# Side-chain swaps in a nanobody against a spider BTB domain protein

The target is a BTB domain-containing protein from Araneoidea spiders, possibly a single domain of it. The site is a mostly helical surface where phenylalanines lie among charged and polar residues.

Target sequence: MKENRDNKVNITDLTPQVFKTMLTYIYSGKTGELTVQSAGELLFAADKYELLDLKRVCCDKLKSCISVENVLKTLVLGYLHDKDLKMFAMDFICNSCEEFEALEKTTEWKNLREKIPSLAMDVLTGLVKSKDKKLKRYK

Starting nanobody (VHH): QVQLQESGGGLVQAGGSLRLSCAASGSSVSSKYTTWYRQAPGKQREWVATMFNNGSIFYASSVEGRFTLSRDNAKNTVYLQMNSLKPEDTAVYYCNLNKGKRHYWGQGTQVTVSS

Predicted starting complex, target first:
């Protein structure tokens, strides 16, 4: 966790809505209704300020809404903030191998390869291992 | 043609256990993944747990350590073992089977946990 300086929330680091939701959580233990977008933003705040239960709430929401359209962003969020979320997103990708061709063409995949090449390699390795196991099951 | 049937719900005292079943017909439970959701009256549907085809299992934080997913491919059934039940676990429980781009839902089974 960051030091005492990080206990003073800088409003410019968080949108007003993320800040309000975080305050609501601190006072009530509840976040209200989250979207995929707001859960990701709140996860950043929760991880930065070591609000572990809020982190779990955000990760549960992201897992609940996992889809081909959001899985790469969710994978990056897991890589940065939560290993369990990363593993969840990885398993989703590997069990949706027929859809990887579409993911590979996205800006999100290109950015991943450029900025976090080790994670992109992990995705490709996982896809190869998944296909090997499927071939053995067909026999 | 794909049909899912949840069963095993009922009334149980806090601290008790139930095992829910999701039996599939017209499709294999070894599809892409199986998910359990629950919904209490007046609340949004809540994710409970997901099992992927590779055997990986993930739980919502509210149930982790108390609930266990398993699968019996011969019976084409997924089970949710629910231990140490609490009143906040009261809900209608639904299973969801994802096959490609299609999602299949059961009708739900009611779980009621009394204090």
């Amino acid at each position: 966790m960051k030091e005492n300086r990080d206990n003073k929330v800088n409003i410019t680091d968080l949108t007003p809505q993320v800040f309000k939701t975080m305050l609501t959580y601190i006072y009530s233990g509840k976040t209200g209704e989250l979207t995929v977008q707001s859960a990701g933003e709140l996860l950043f705040a929760a991880d930065k300020y070591e609000l572990l239960d809020l982190k779990r709430v955000c990760c549960d929401k992201l897992k609940s809404c996992i889809s081909v359209e959001n899985v790469l962003k969710t994978l990056v969020l897991g890589y940065l903030h939560d290993k369990d979320l990363k593993m969840f997103a990885m398993d989703f990708i590997c069990n949706s191998c027929e859809e990887f061709e579409a993911l590979e063409k996205t800006t999100e995949w290109k950015n991943l390869r450029e900025k976090i090449p080790s994670l992109a390699m992990d995705v490709l390795t996982g896809l190869v291992k998944s296909k090997d196991k499927k071939l053995k099951r067909y026999k | 043609q794909v049909q899912l049937q949840e069963s095993g719900g009922g009334l149980v005292q806090a601290g008790g256990s139930l095992r829910l079943s999701c039996a599939a017909s017209g499709s294999s439970v070894s599809s892409k993944y199986t998910t359990w959701y629950r919904q209490a009256p007046g609340k949004q549907r809540e994710w409970v747990a997901t099992m992927f085809n590779n055997g990986s299992i993930f739980y919502a934080s509210s149930v982790e350590g108390r609930f266990t997913l398993s699968r019996d491919n011969a019976k084409n059934t997924v089970y949710l073992q629910m231990n140490s039940l609490k009143p906040e676990d009261t809900a209608v429980y639904y299973c969801n089977l994802n096959k490609g781009k299609r999602h299949y839902w059961g009708q739900g089974t009611q779980v009621t946990v009394s204090s």

Numbering runs sequentially along each chain rather than following an antibody scheme. All structures and effects reported here are computed, not measured. Each round alters the best design so far, called the baseline, and every swapped position belongs to the binder.

## Round 1: F to Y at position 58

The model suggests that F to Y at position 58, in CDR2, raises affinity. Both rings rest against target D84, M87, F88 and D91, but tyrosine adds hydrogen bonds to D91 and the backbone of M87 and F88. Gaining polar bonds without giving up packing probably explains the improvement. This variant becomes the baseline.

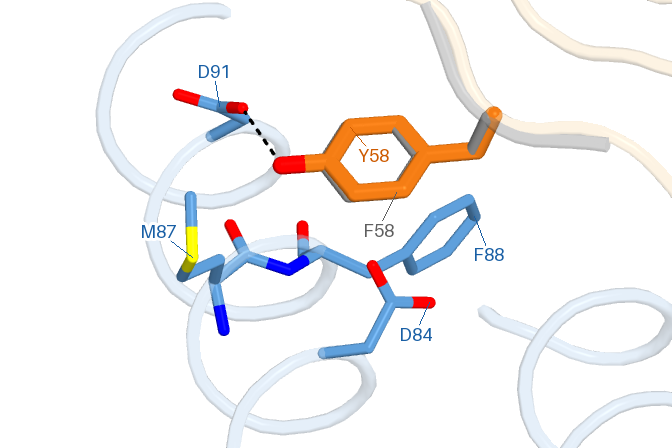
F to Y at position 58, with the old side chain gray, the new one orange, and target D84, M87, F88 and D91 blue. These views use one predicted model apiece and draw its polar contacts as dashes; a bond that most other predictions lack is treated as absent in the text.

## Round 2: N to S at position 53

For N to S at position 53, in CDR2, predicted binding is on par with the baseline. Asparagine hydrogen-bonds to target N95 and serine bonds to that residue's backbone, so one small polar group appears to substitute for another. The swap is not kept.

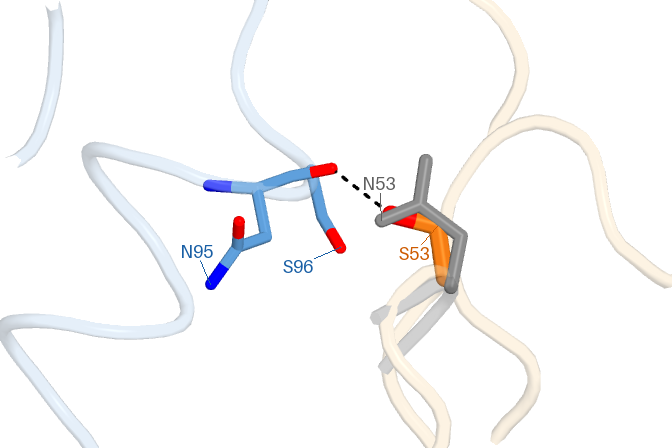
N to S at position 53, beside target N95 and S96.

## Round 3: S to K at position 31

As modelled, S to K at position 31 makes little difference to binding. Neither side chain at this CDR1 position touches the target consistently, which may be why the added charge is tolerated. The baseline stands.

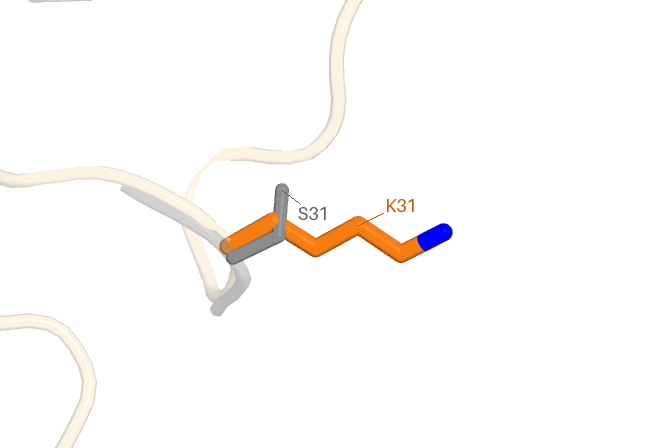
S to K at position 31, with no target residue near enough to draw.

## Round 4: Y to K at position 58, K to N at position 99

Together, Y to K at position 58 and K to N at position 99 are predicted to worsen binding sharply. Binder K58 forms a salt bridge with target D91, but the ring's packing disappears and the nanobody shifts. Position 99, in CDR3, has no stable contact before or after. The lost ring is thus the likelier cause, though the swaps are not separated. Both are dropped.

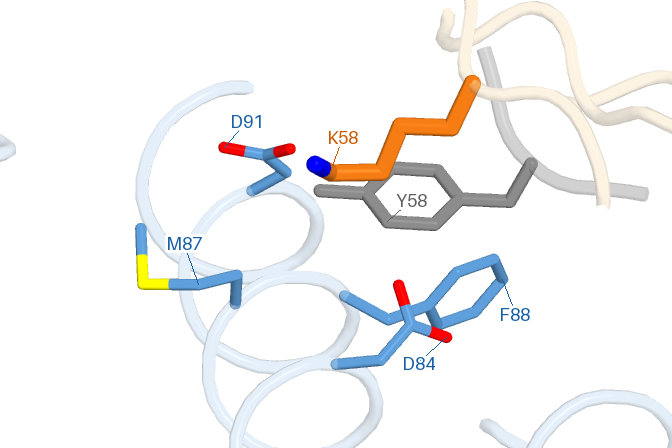
Y to K at position 58, beside target D84, M87, F88 and D91.

## Round 5: K to R at position 101

With K to R at position 101, in CDR3, the nanobody is expected to bind much as before. Lysine only grazes target E99, whereas arginine lies against it and forms salt bridges with E69 and E99. Meanwhile, binder Y58 loses its hydrogen bond to the target F88 backbone, possibly offsetting the new contacts. The baseline is unchanged.

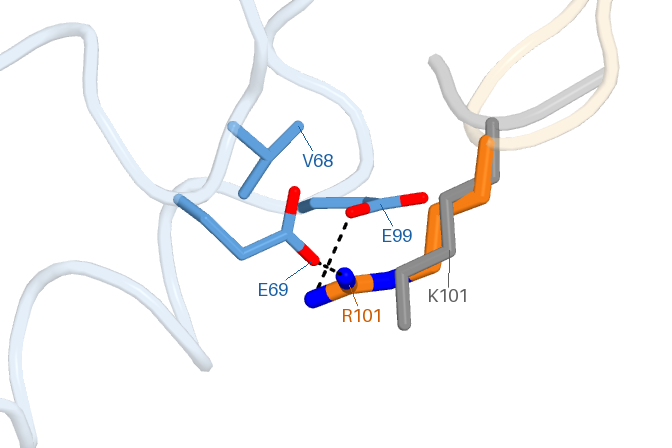
K to R at position 101, near target V68, E69 and E99.

## Round 6: F to E at position 52

The model puts affinity far lower after F to E at position 52, in CDR2. Phenylalanine sits against target F88, D91, F92 and N95, while the glutamate variant cannot be placed reliably. Removing an aromatic partner for F88 and F92 and bringing negative charge near D91 are both plausible causes. The swap is discarded.

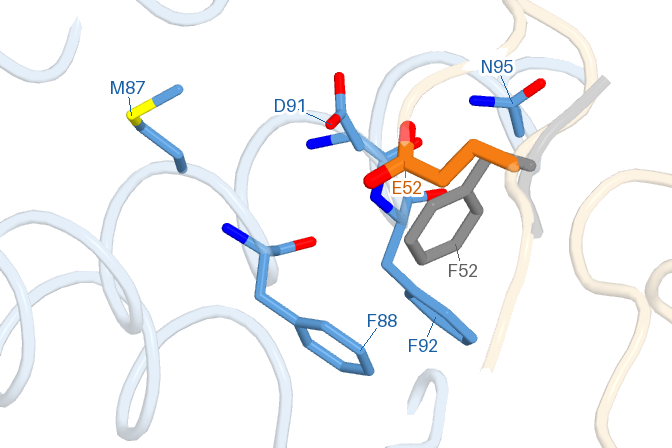
F to E at position 52, overlaid on the baseline pose, with target F88, D91, F92 and N95.

## Round 7: Y to M at position 58, K to H at position 101

For Y to M at position 58 with K to H at position 101, computed binding is much weaker than the baseline's. No dependable binding geometry emerges. Methionine lacks the ring and hydroxyl that engage target F88 and D91, which probably matters more than the lysine's marginal contact with target E99. Neither swap is isolated, and neither is kept.

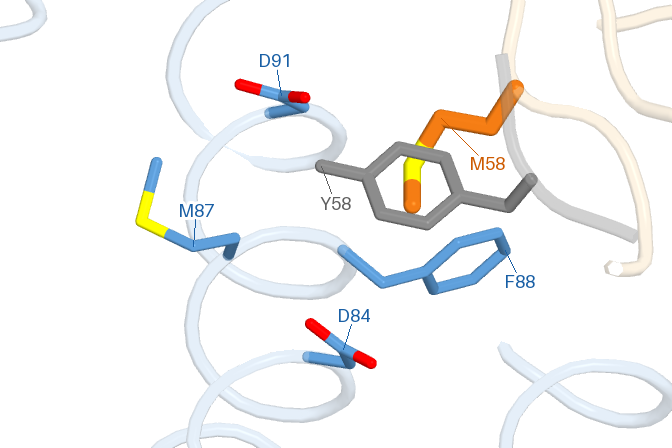
Y to M at position 58, beside target D84, M87, F88 and D91.

## Round 8: Y to I at position 33, K to R at position 101

Y to I at position 33 with K to R at position 101 is a predicted gain for binding. In CDR1, isoleucine keeps the tyrosine's contact with target F92 and also touches S96. Arginine again pairs with target E69 and E99 and now leans on V68, while binder Y58 again loses its bond to the target F88 backbone.

Since arginine alone changes little in round 5, the gain seems to require isoleucine, either by itself or in cooperation with arginine. Both swaps enter the baseline.

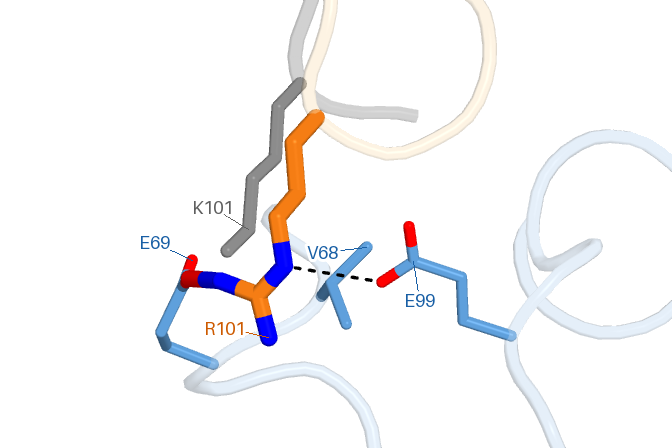
K to R at position 101, with target V68, E69 and E99.

## Round 9: Y to E at position 58

Next is Y to E at position 58, which greatly worsens modelled binding. The baseline tyrosine contacts target D84 and F88 and hydrogen-bonds to D91, but with glutamate the nanobody's placement is uncertain. A carboxylate offers no aromatic face and is probably repelled by these aspartates. Tyrosine stays.

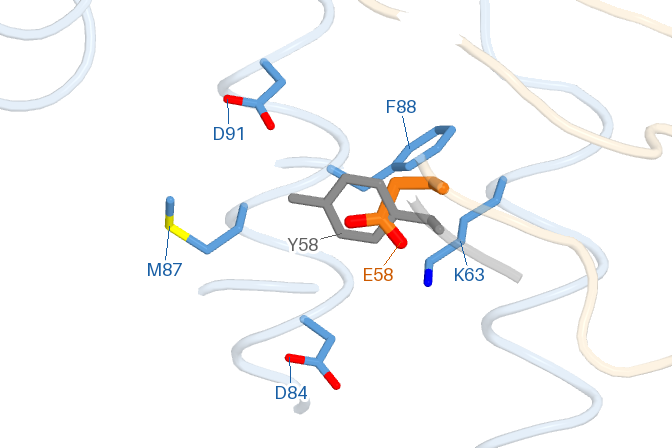
Y to E at position 58, among target K63, D84, M87, F88 and D91.

## Round 10: T to A at position 50, N to D at position 54

With T to A at position 50 and N to D at position 54, both in CDR2, the nanobody is expected to bind far less tightly. Threonine touches target F88, and asparagine hydrogen-bonds to target D91 while resting on N95. The variant yields no trustworthy complex. Alanine may leave a gap, aspartate may repel D91, or both. The pair is rejected.

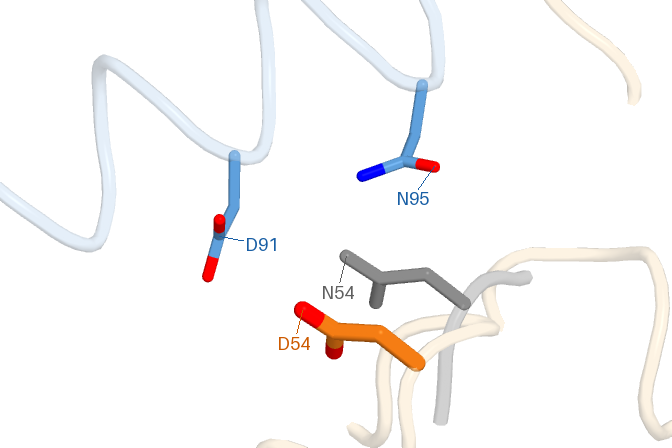
N to D at position 54, near target D91 and N95.

## Round 11: F to N at position 52

The model indicates that F to N at position 52 leaves affinity much lower. The ring that meets target F88 and F92 is gone, and no convincing arrangement is found. Because asparagine is uncharged, lost aromatic packing is an explanation that fits both this round and round 6. Phenylalanine stays.

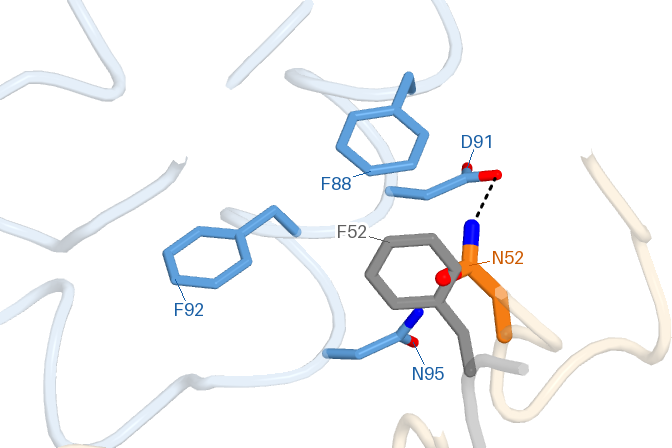
F to N at position 52, beside target F88, D91, F92 and N95.

## Round 12: T to I at position 50, N to Y at position 54

For T to I at position 50 with N to Y at position 54, predicted binding falls far below the baseline. Isoleucine preserves contact with target F88, but tyrosine lies against target K133 instead of D91 and N95. Binder S56 also loses its hydrogen bond to D91, and binder Y37 its bond to the target S64 backbone. These polar losses may account for the decline, although neither swap can be singled out. Both are dropped.

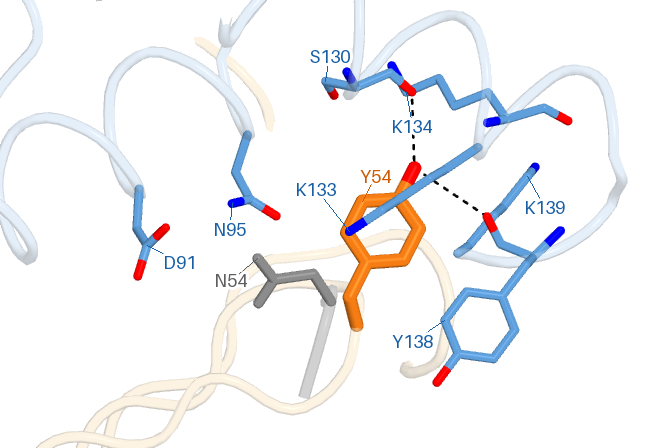
N to Y at position 54, with target D91, N95, K133 and nearby residues.

## Round 13: F to Y at position 52, K to R at position 99

By the computation, F to Y at position 52 with K to R at position 99 is roughly neutral for binding. Tyrosine retains the ring's contacts and adds a hydrogen bond to the target F88 backbone. Arginine keeps the salt bridge that lysine now makes with target E98 and bonds through its backbone to target S96. It also approaches target K134, whose like charge may cancel any benefit. The baseline stands.

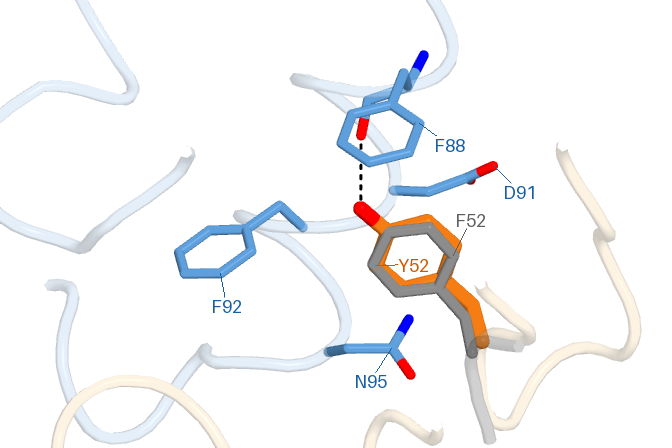
F to Y at position 52, beside target F88, D91, F92 and N95.

## Round 14: N to S at position 53, K to R at position 99

Combining N to S at position 53 with K to R at position 99 leaves predicted binding about the same. Serine hydrogen-bonds to target N95 where asparagine rests against it, and arginine maintains the salt bridge to target E98. These conservative swaps keep the same partners, consistent with the small effect. Neither is adopted.

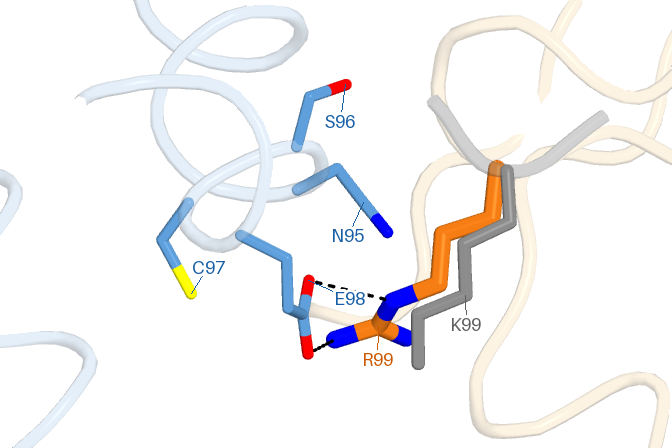
K to R at position 99, near target N95, S96, C97 and E98.

## Round 15: T to Y at position 50, N to Y at position 98

With T to Y at position 50 and N to Y at position 98, the nanobody is predicted to bind much more weakly. Binder Y50 still touches target F88, reaches I66 and hydrogen-bonds to the K63 backbone. In CDR3, Y98 presses on target F92, which asparagine only brushes. Framework W47 exchanges packing against target D60 for a bond to its backbone. These contacts do not explain so large a loss. Both swaps are discarded.

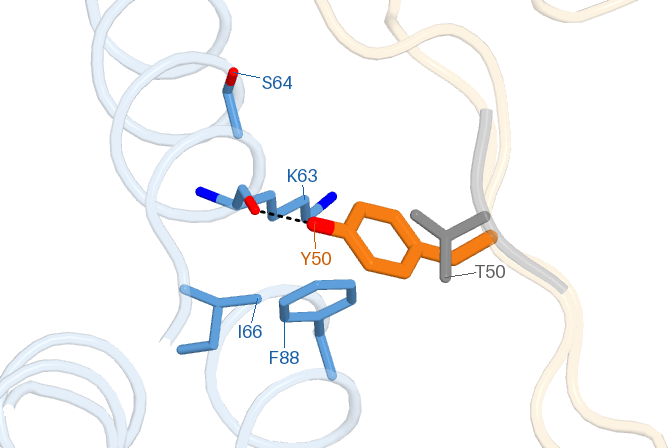
T to Y at position 50, with target K63, S64, I66 and F88.

## Round 16: N to Q at position 54, Y to L at position 58

The model gives far lower affinity for N to Q at position 54 with Y to L at position 58. Glutamine contacts target N95 and K134, and leucine meets target M87 and F88. Both positions lose their hydrogen bonds to target D91, and the nanobody shifts. Losing that anchor is a plausible cause, with each swap's share unknown. Neither is kept.

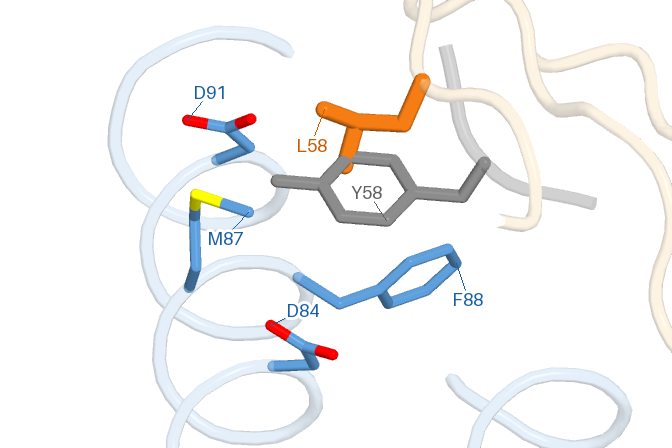
Y to L at position 58, beside target D84, M87, F88 and D91.

## The final design and what the target favors

The best design is the round 8 variant, carrying Y to I at position 33, F to Y at position 58 and K to R at position 101. Its predicted binding is far stronger than the starting nanobody's, and its interface is modelled with confidence.

Final sequence: QVQLQESGGGLVQAGGSLRLSCAASGSSVSSKITTWYRQAPGKQREWVATMFNNGSIYYASSVEGRFTLSRDNAKNTVYLQMNSLKPEDTAVYYCNLNKGRRHYWGQGTQVTVSS

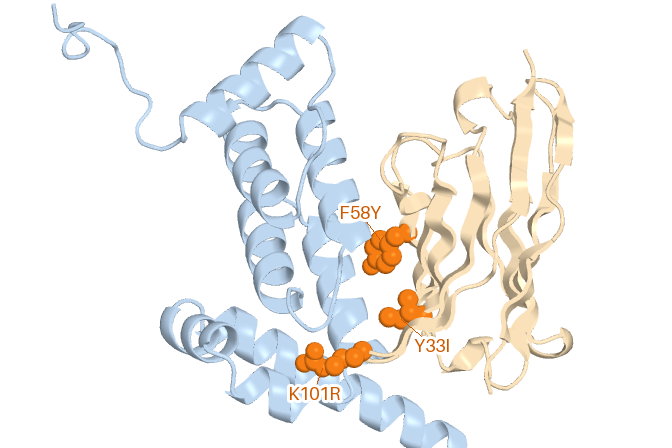
The final complex, with the target pale blue, the binder pale orange and the changed side chains as orange spheres.

The predictions favor a CDR2 that covers target F88 and F92 with aromatic rings and offers hydrogen bonds to D91. Tyrosine is the best residue tried at binder position 58, while position 52 suits phenylalanine and appears to tolerate tyrosine. Binder N54 and S56 supply further bonds to D91. Framework Y37, Q44, W47 and S61 extend the interface, though they are never varied.

Around this core, the predictions favor binder I33 against target F92 and S96, combined with binder R101 facing target E69 and E99. Position 99 accepts lysine or arginine opposite target E98, and position 53 accepts asparagine or serine.

The clearest changes to avoid are replacing the ring at position 52 with a non-aromatic polar group and placing an acid at 58. Other non-aromatic residues at 58, and replacements for binder T50 or N54, also accompany large predicted losses, although that evidence comes only from paired swaps.